Fitting a two-helix minibinder to an SP-RING-type domain

A binder for this site has to cover oily and aromatic side chains while accommodating the charges, amides and exposed backbone that lie among them. Burying a greasy surface is usually favorable, but a polar group shut away from water needs a new partner. The target is an SP-RING-type domain-containing protein from Amblyomma americanum, and the binder is a 64-residue miniprotein.

Target sequence: MFLPTCASCGVQVSLDCPLAQRTINIPCRGVRCGHAQCFDVYSYLGCHEATLEPSWCCPVCREKVFVQDIRVDVFTLNILIRAGARFNAVELRADGSCEFPTSGDDRNVSGGKDSSAKAEAAP

Starting binder: NPEERLESFLAEISFLWNEAEEAFKENKSEEAREAYRRIRRPFIKILKAILEEIKKVAEEEQKQ

Modelled complex:
Amino acid sequence: MFLPTCASCGVQVSLDCPLAQRTINIPCRGVRCGHAQCFDVYSYLGCHEATLEPSWCCPVCREKVFVQDIRVDVFTLNILIRAGARFNAVELRADGSCEFPTSGDDRNVSGGKDSSAKAEAAP
Amino acid sequence: NPEERLESFLAEISFLWNEAEEAFKENKSEEAREAYRRIRRPFIKILKAILEEIKKVAEEEQKQ
């Protein structure tokens, strides 16, 4: 029996901020962002306060994220609290569940197993 | 709830914030730069307080 399968994907997202290169404190995305990956709201604001020519562009997708467009991602915030700084990544699944890497400490794995990330698990 | 407070606060301040930034872009004098900072500083302070409350509520809910 042959049936087409829906592209039900989990997505591996980093718990480190792409701007700060450290664990996200309060995760956010822009209202127009179409990705699960978050950045740290404090780092984002700090970058644009410090520069004379602020871009107000998402560090992930480059969409404009003005101050009014910032949205805290509470789903990712709860994951970060659970992770307790022990993990730098999480797999988000299409059913809304999440799973930390099996090694228990993800930060030292360079050639580890890539699970194909599934999309649509994030808010 | 603090999430709704955040969105409401950001919407409320956005006009003043964006107008101040545009004025600075049109006139990059020292006076305009200081005016831009003076408008943003109290908003950032309030914003940080709301953000910390969001985190505190999430942490308390995880304990339950």

Nothing here rests on measurement: every structure and outcome is computed. All mutations are in the binder. Each round is made from, and compared with, the working design, meaning the best one so far.

Should S14E and K48E go into the working design? No; they are predicted to undermine binding badly, and the starting binder stays. Its S14, on helix 1, rests against the target's Q68, and its K48, on helix 2, against the target's Y42. The variant cannot be placed reliably on the target. Two new carboxylates may be unwelcome on this face, though their effects cannot be separated.

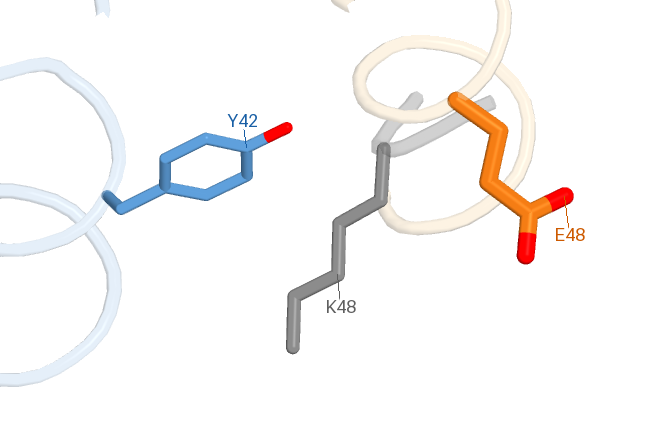
K48E near the target's Y42, with the variant laid onto the earlier pose; in the close-ups, old side chains are gray, new ones orange and target residues blue. Here and below, any dashes link polar atoms that lie close in one sampled model; some don't hold up in repeat predictions, and the text doesn't count them.

How would binding shift if the binder took on L6I and E21V? It is predicted to weaken sharply, so neither is kept. On helix 1, L6 lies against the target's V72, while E21 leans on the target's W56 and hydrogen-bonds to it. Valine cannot make that bond, and both replacements branch close to the backbone, which suits a helix less well. With no dependable model of the complex, these remain possible reasons only.

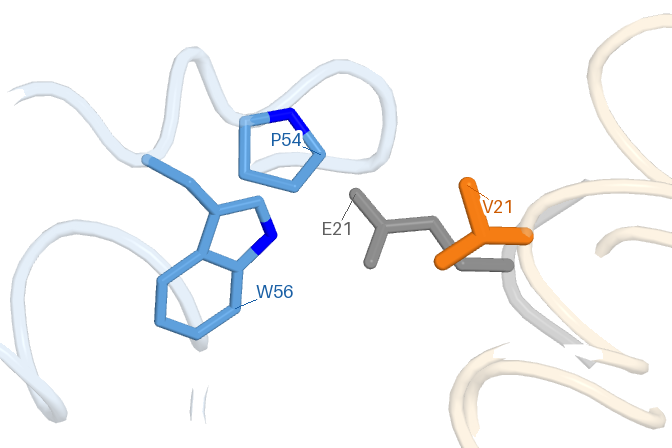
E21V beside the target's P54 and W56.

Up, down or flat: where do L6E, E7K and E21D send predicted binding? Far down, and all are dropped. These helix 1 mutations put a charge where leucine met the target's V72, reverse the charge that formed a salt bridge with its R71, and shorten the side chain that reached its W56. Any of these could hurt, and no trustworthy bound arrangement emerges to distinguish them.

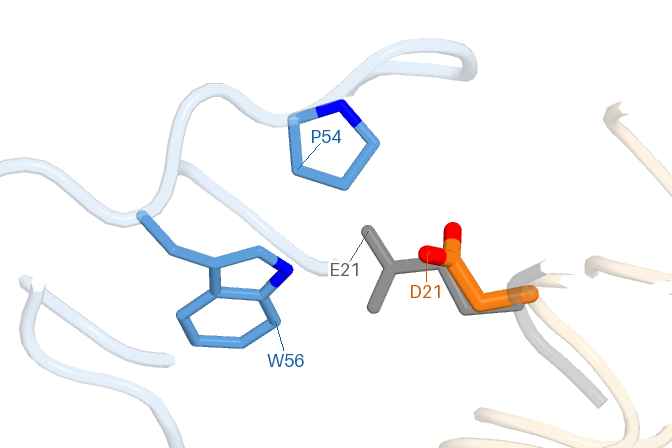
E21D beside the target's P54 and W56.

Do L10E, R40N and I44Y reduce affinity for the target? Yes, predicted affinity falls steeply, and the starting binder remains. L10, on helix 1, nestles against the target's V67 and I70, poor company for a carboxylate. On helix 2, R40 and I44 both touch the target's E49, and R40 hydrogen-bonds to its backbone. Asparagine may be too short and tyrosine too bulky, but the variant's placement is too uncertain to tell.

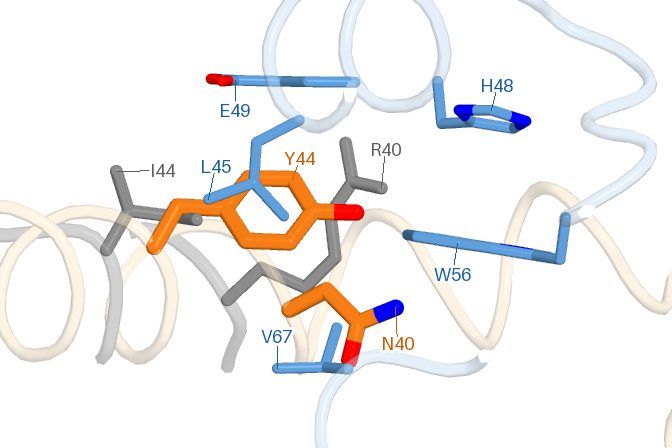
I44Y and R40N with the target's L45, H48, E49, W56 and V67.

How does the variant with W17L, E21Q and F43Y fare against the working design? It fares better in the prediction, and all three are carried forward. On helix 1, tryptophan 17 touched the target's W56 and V67, whereas leucine meets V67 and Q68. Position 21 gives up its hydrogen bond to the target's W56 and settles against F66. Position 43, on helix 2, makes no lasting contact before or after.

The wider interface shifts too. The binder's I44 reaches the target's V67, R40 reaches W56, and R37 bonds to the backbone of E49, while E7 and L10 lose their earlier packing. A smaller side chain at 17 may let the helices seat differently, but the credit belongs to the set.

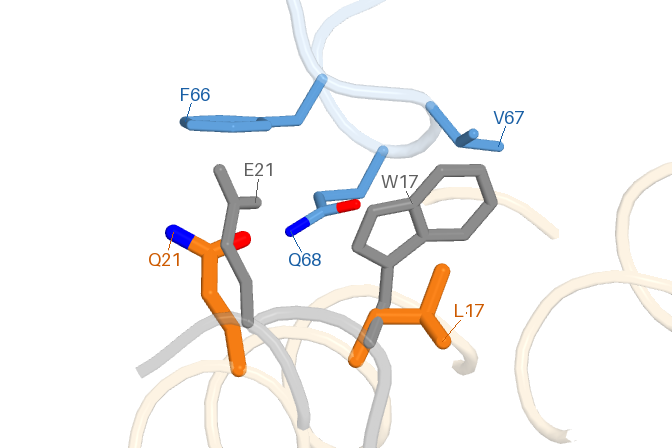
W17L and E21Q by the target's F66, V67 and Q68, with the old binder laid onto the new pose.

Should R40Q and E52P be adopted? Yes; they are predicted to boost binding, and both join the working design. On helix 2, arginine 40 lay against the target's W56, while glutamine only grazes W56 and V67. Glutamate 52 hydrogen-bonded to the target's Y42, while proline just brushes I26 and Y42. The binder's L51 gains contact with that tyrosine as K48 loses it, and R37 loses its bond to the target's E49 backbone. These mostly lighter contacts do not explain the gain.

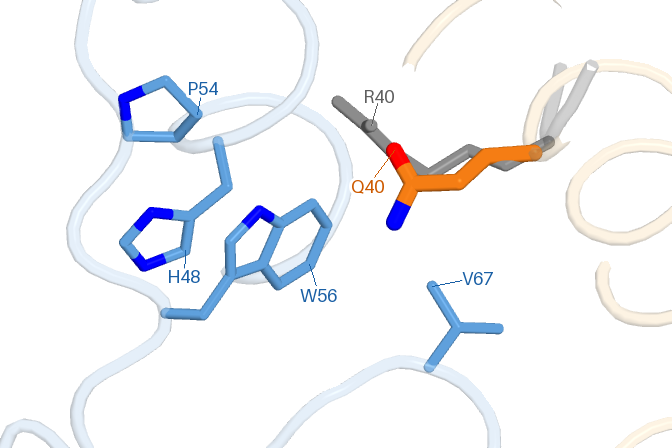
R40Q among the target's H48, P54, W56 and V67.

What would happen to binding with L16P? It is expected to strengthen, and the proline is kept. Position 16, in helix 1, has no persistent contact with the target as either residue. The one addition is distant, a hydrogen bond from the binder's Q62 to the target's N78. Proline usually bends or destabilizes a helix, so a change of shape may be involved, but the contacts offer no clear reason.

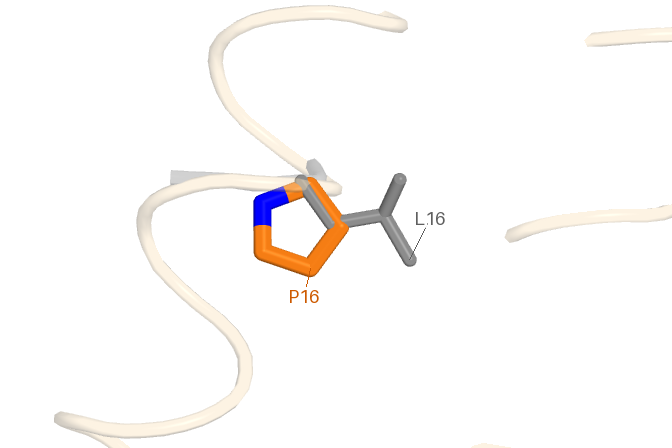
L16P, with no target residue close enough to be drawn.

Is predicted binding up, down or flat with K48R? Flat, so lysine stays. In the working design, this helix 2 residue lies along the target's L45 and forms a salt bridge with its E49. Arginine does the same, suggesting that either long, positively charged side chain serves.

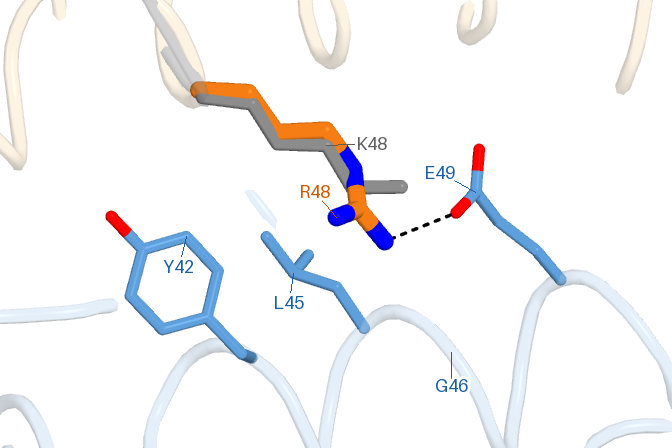
K48R with the target's Y42, L45, G46 and E49.

Does combining L17F, P52S and A58L lower affinity? Yes, by a large predicted margin, and the set is discarded. Phenylalanine 17 keeps the target's V67 but trades Q68 for W56. Serine 52 only skims the target's Y42, and leucine 58, late in helix 2, adds the target's V74 to alanine's contact with L77. Meanwhile the binder's I13 moves from the target's Q68 to V67, and Q21 loses both F66 and its hydrogen bond to Q68. The added bulk may displace helix 1, though no single mutation can be blamed.

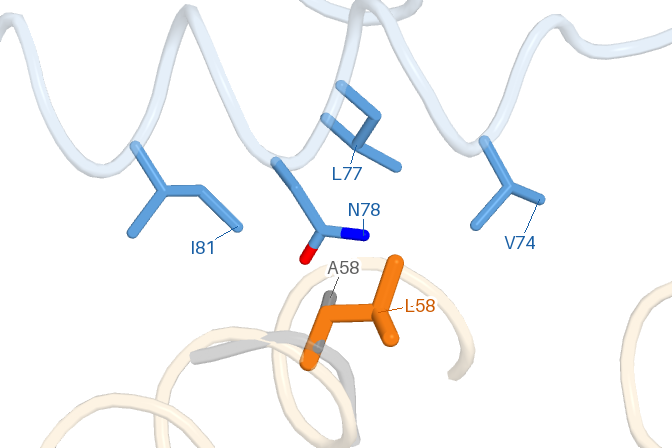
A58L near the target's V74, L77, N78 and I81.

How does L47F compare with the working design? About equally in the prediction, so leucine remains. On helix 2, leucine touches the target's L45, and phenylalanine extends to V41, V67 and I70 as well. The binder's L10, however, loses the target's Q68. The ring seems to fit this oily patch without bringing a net benefit.

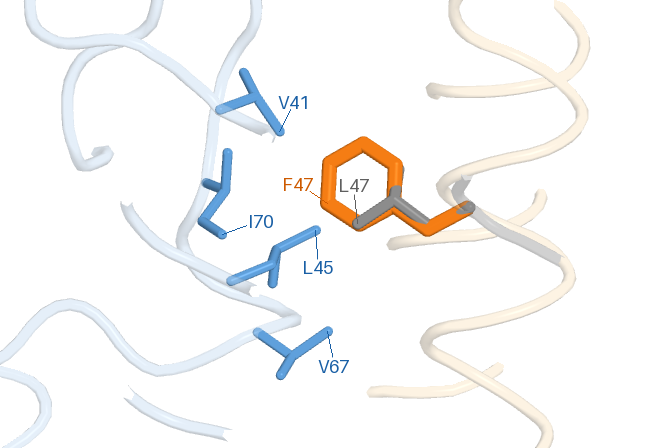
L47F against the target's V41, L45, V67 and I70.

Do L10Q and K25F belong in the working design? No; they are predicted to weaken binding. Leucine 10 rested on the target's Q68, whereas glutamine hydrogen-bonds to the backbone of V67 and I70. Position 25, on helix 1, had no regular partner and now reaches the target's F66. The binder's Q40 gains the target's V67, but I13 loses Q68 and R33 loses its packing on E53. The new contacts apparently fail to cover the costs.

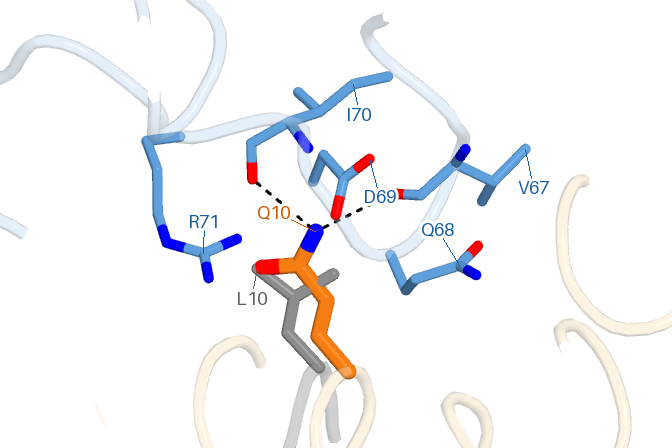
L10Q beside the target's V67, Q68, D69, I70 and R71.

How would binding respond to L10Q alone? It is predicted to weaken, and leucine is retained. Glutamine preserves the contact with the target's Q68 and adds a hydrogen bond to the I70 backbone. A plausible reading is that this bond does not repay the cost of taking an amide out of water and giving up leucine's nonpolar surface.

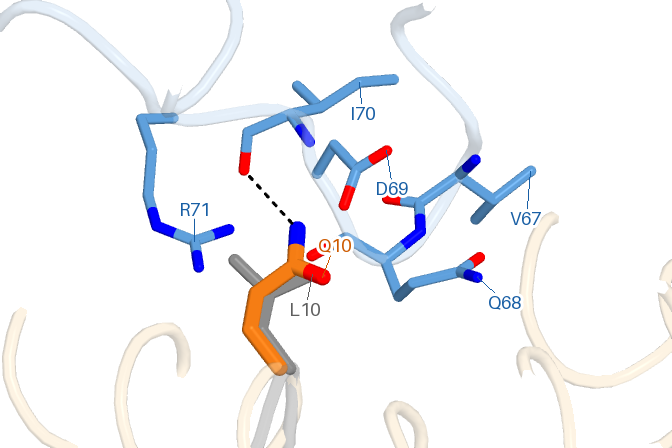
L10Q with the target's V67, Q68, D69, I70 and R71.

Up, down or flat for L10Q together with K48R? Down in the prediction, and neither is taken. Glutamine 10 bonds to the target's I70 backbone, but both it and the binder's S14 lose their hold on Q68. Arginine 48 repeats lysine's contacts with the target's L45 and E49. Given how each mutation behaves alone, L10Q is the likely cause.

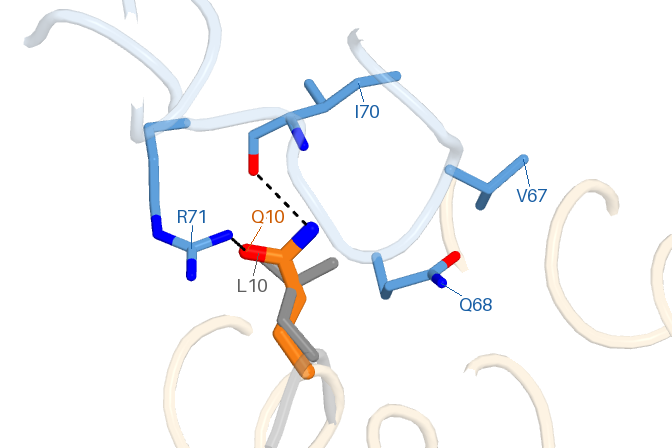
L10Q near the target's V67, Q68, I70 and R71.

Do L47Y, L51M and K55R, all on helix 2, reduce affinity? No, predicted affinity holds steady, and the working design is unchanged. Tyrosine 47 adds the target's V41 and I70 to L45, and bonds to the I70 backbone. Methionine 51 keeps the target's I26, V41 and Y42 and also reaches V72. Arginine 55 keeps lysine's contacts with the target's N25 and I26, adding a bond to the N25 backbone. Elsewhere the binder's L10 and K48 gain partners while S14 loses one. This face seems to accept larger, chemically similar residues without rewarding them.

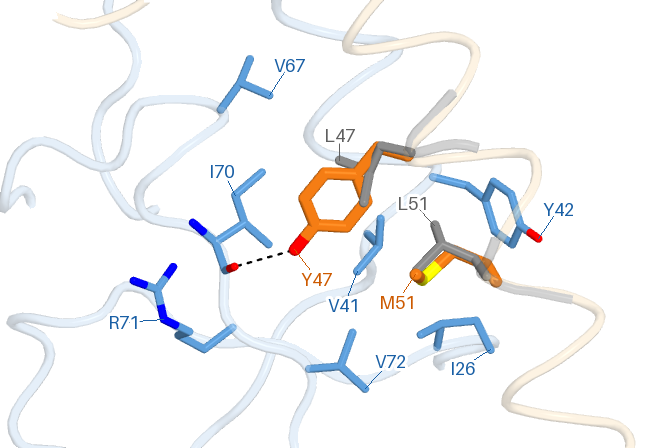
L51M and L47Y among the target's I26, V41, Y42, V67, I70, R71 and V72.

How does I54V fare against the working design? About the same in the prediction, so isoleucine stays. This helix 2 residue makes only glancing contact with the target's V72 and L77, and valine retains just the brush with L77. Losing so light a touch apparently costs little.

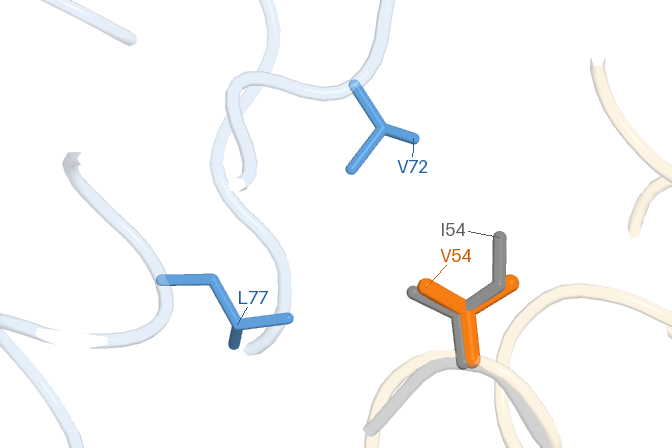
I54V near the target's V72 and L77.

Should L17F, Q21E and R37K be brought in? They are optional; predicted binding is about unchanged, and they are left out. Phenylalanine 17 keeps the target's Q68 but loses V67. Glutamate 21 keeps the target's F66 but loses the bond to Q68. On helix 2, arginine 37 bonded to the target's backbone at T51 and L52, whereas lysine bonds at H48, E49 and T51 and rests on L52. Gains and losses may cancel, and phenylalanine at 17 is evidently tolerable in some combinations.

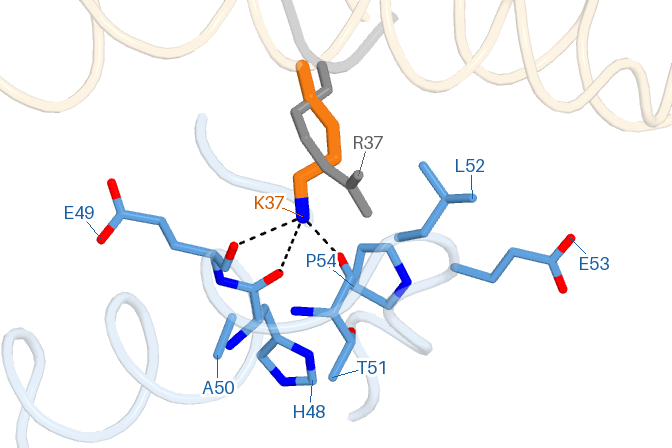
R37K beside the target's H48, E49, A50, T51, L52, E53 and P54.

How would binding change with L17Y, Y36V and I54Y? It is expected to weaken greatly, and none is kept. Tyrosine 17 exchanges leucine's packing on the target's V67 and Q68 for faint contact with W56, F66 and Q68. On helix 2, valine 36 loses a light touch on the target's F66, while tyrosine 54 presses on V72 and V74. The binder's L6 loses the target's V72, and Q21 its bond to Q68. The ring at 54 may crowd out L6, but that effect is not isolated.

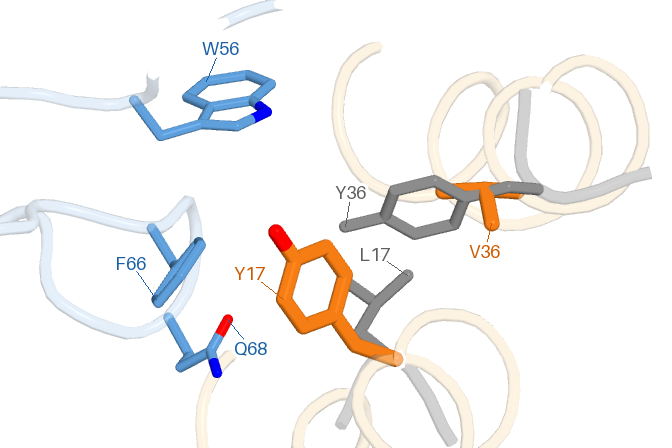
L17Y and Y36V by the target's W56, F66 and Q68, with the old binder laid onto the new pose.

Where do E3L and K48R take predicted binding: up, down or flat? Down, so both are set aside. Position 3, early in helix 1, touches the target's V74 as either residue, and arginine 48 again matches lysine's contacts. The binder's L6 loses the target's V72, and L10 and I13 lose Q68, while Y43 and I54 move in on those residues. Since K48R is neutral alone, E3L is the likelier cause, perhaps through a shift of helix 1.

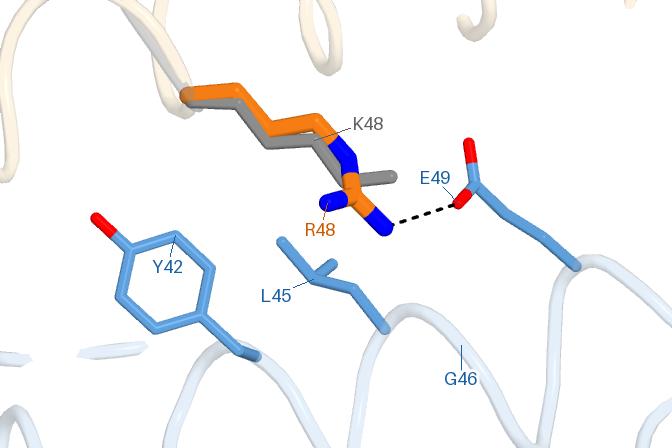
K48R beside the target's Y42, L45, G46 and E49.

Do Q40Y and I54N reduce affinity? Yes, predicted affinity drops heavily, and the working design stands. Glutamine 40 only grazed the target's W56 and V67, and isoleucine 54 its V72 and L77. The variant has no credible bound position. Tyrosine may be too large at 40, or asparagine too polar and helix-unfriendly at 54.

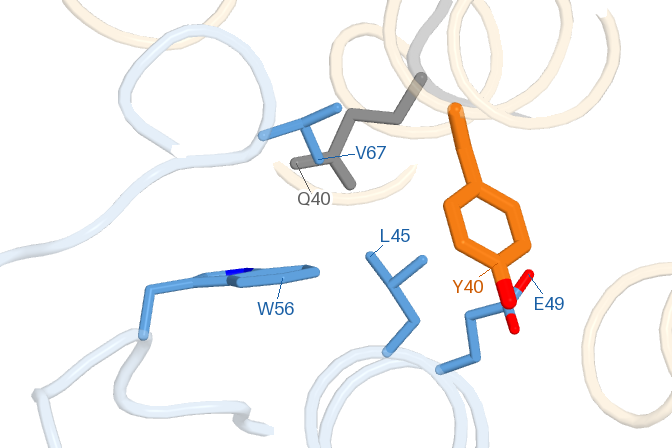
Q40Y near the target's L45, E49, W56 and V67, with the variant laid onto the earlier pose.

The best design overall is the one reached with L16P, and it also carries W17L, E21Q, R40Q, F43Y and E52P. It is predicted to bind far better than the starting binder, with a confidently modelled interface.

Final binder: NPEERLESFLAEISFPLNEAQEAFKENKSEEAREAYRRIQRPYIKILKAILPEIKKVAEEEQKQ

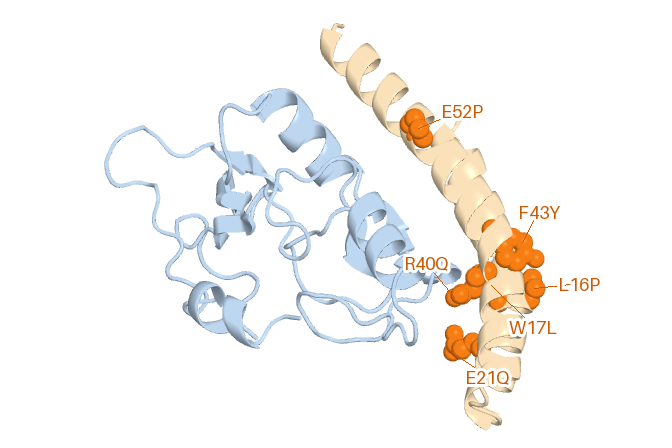
The whole final complex, with the target pale blue, the binder pale orange and side chains that differ from the start as orange spheres.

So what does this target want from a binder? On helix 1, the predictions favor aliphatic side chains, with L6 on the target's V72 and L10, I13 and L17 around its Q68. The amides of the binder's N18 and Q21 supply hydrogen bonds to that same glutamine. On helix 2, they favor nonpolar residues at 44, 47 and 51 over the target's I26, V41, Y42, L45 and V67. Long, positive side chains suit the polar border: the binder's R33 pairs with the target's E53, K48 with E49, R37 with the loop backbone and K55 with N25. The binder's A58, E59 and Q62 finish the interface at the target's L77, N78 and I81.

The predictions argue most clearly against glutamine in place of leucine at binder position 10, and less directly against leucine at 3. New acids at 6, 10, 14 or 48, and tyrosine or asparagine at 54, appear only in combinations that do very poorly, so they are suspects rather than proven causes. The prolines at 16 and 52 accompany gains that the contacts leave unexplained, and should not be taken as a general rule. Extra contacts alone are not favored, and several of the weaker variants gain some while loosening helix 1 from the target's Q68.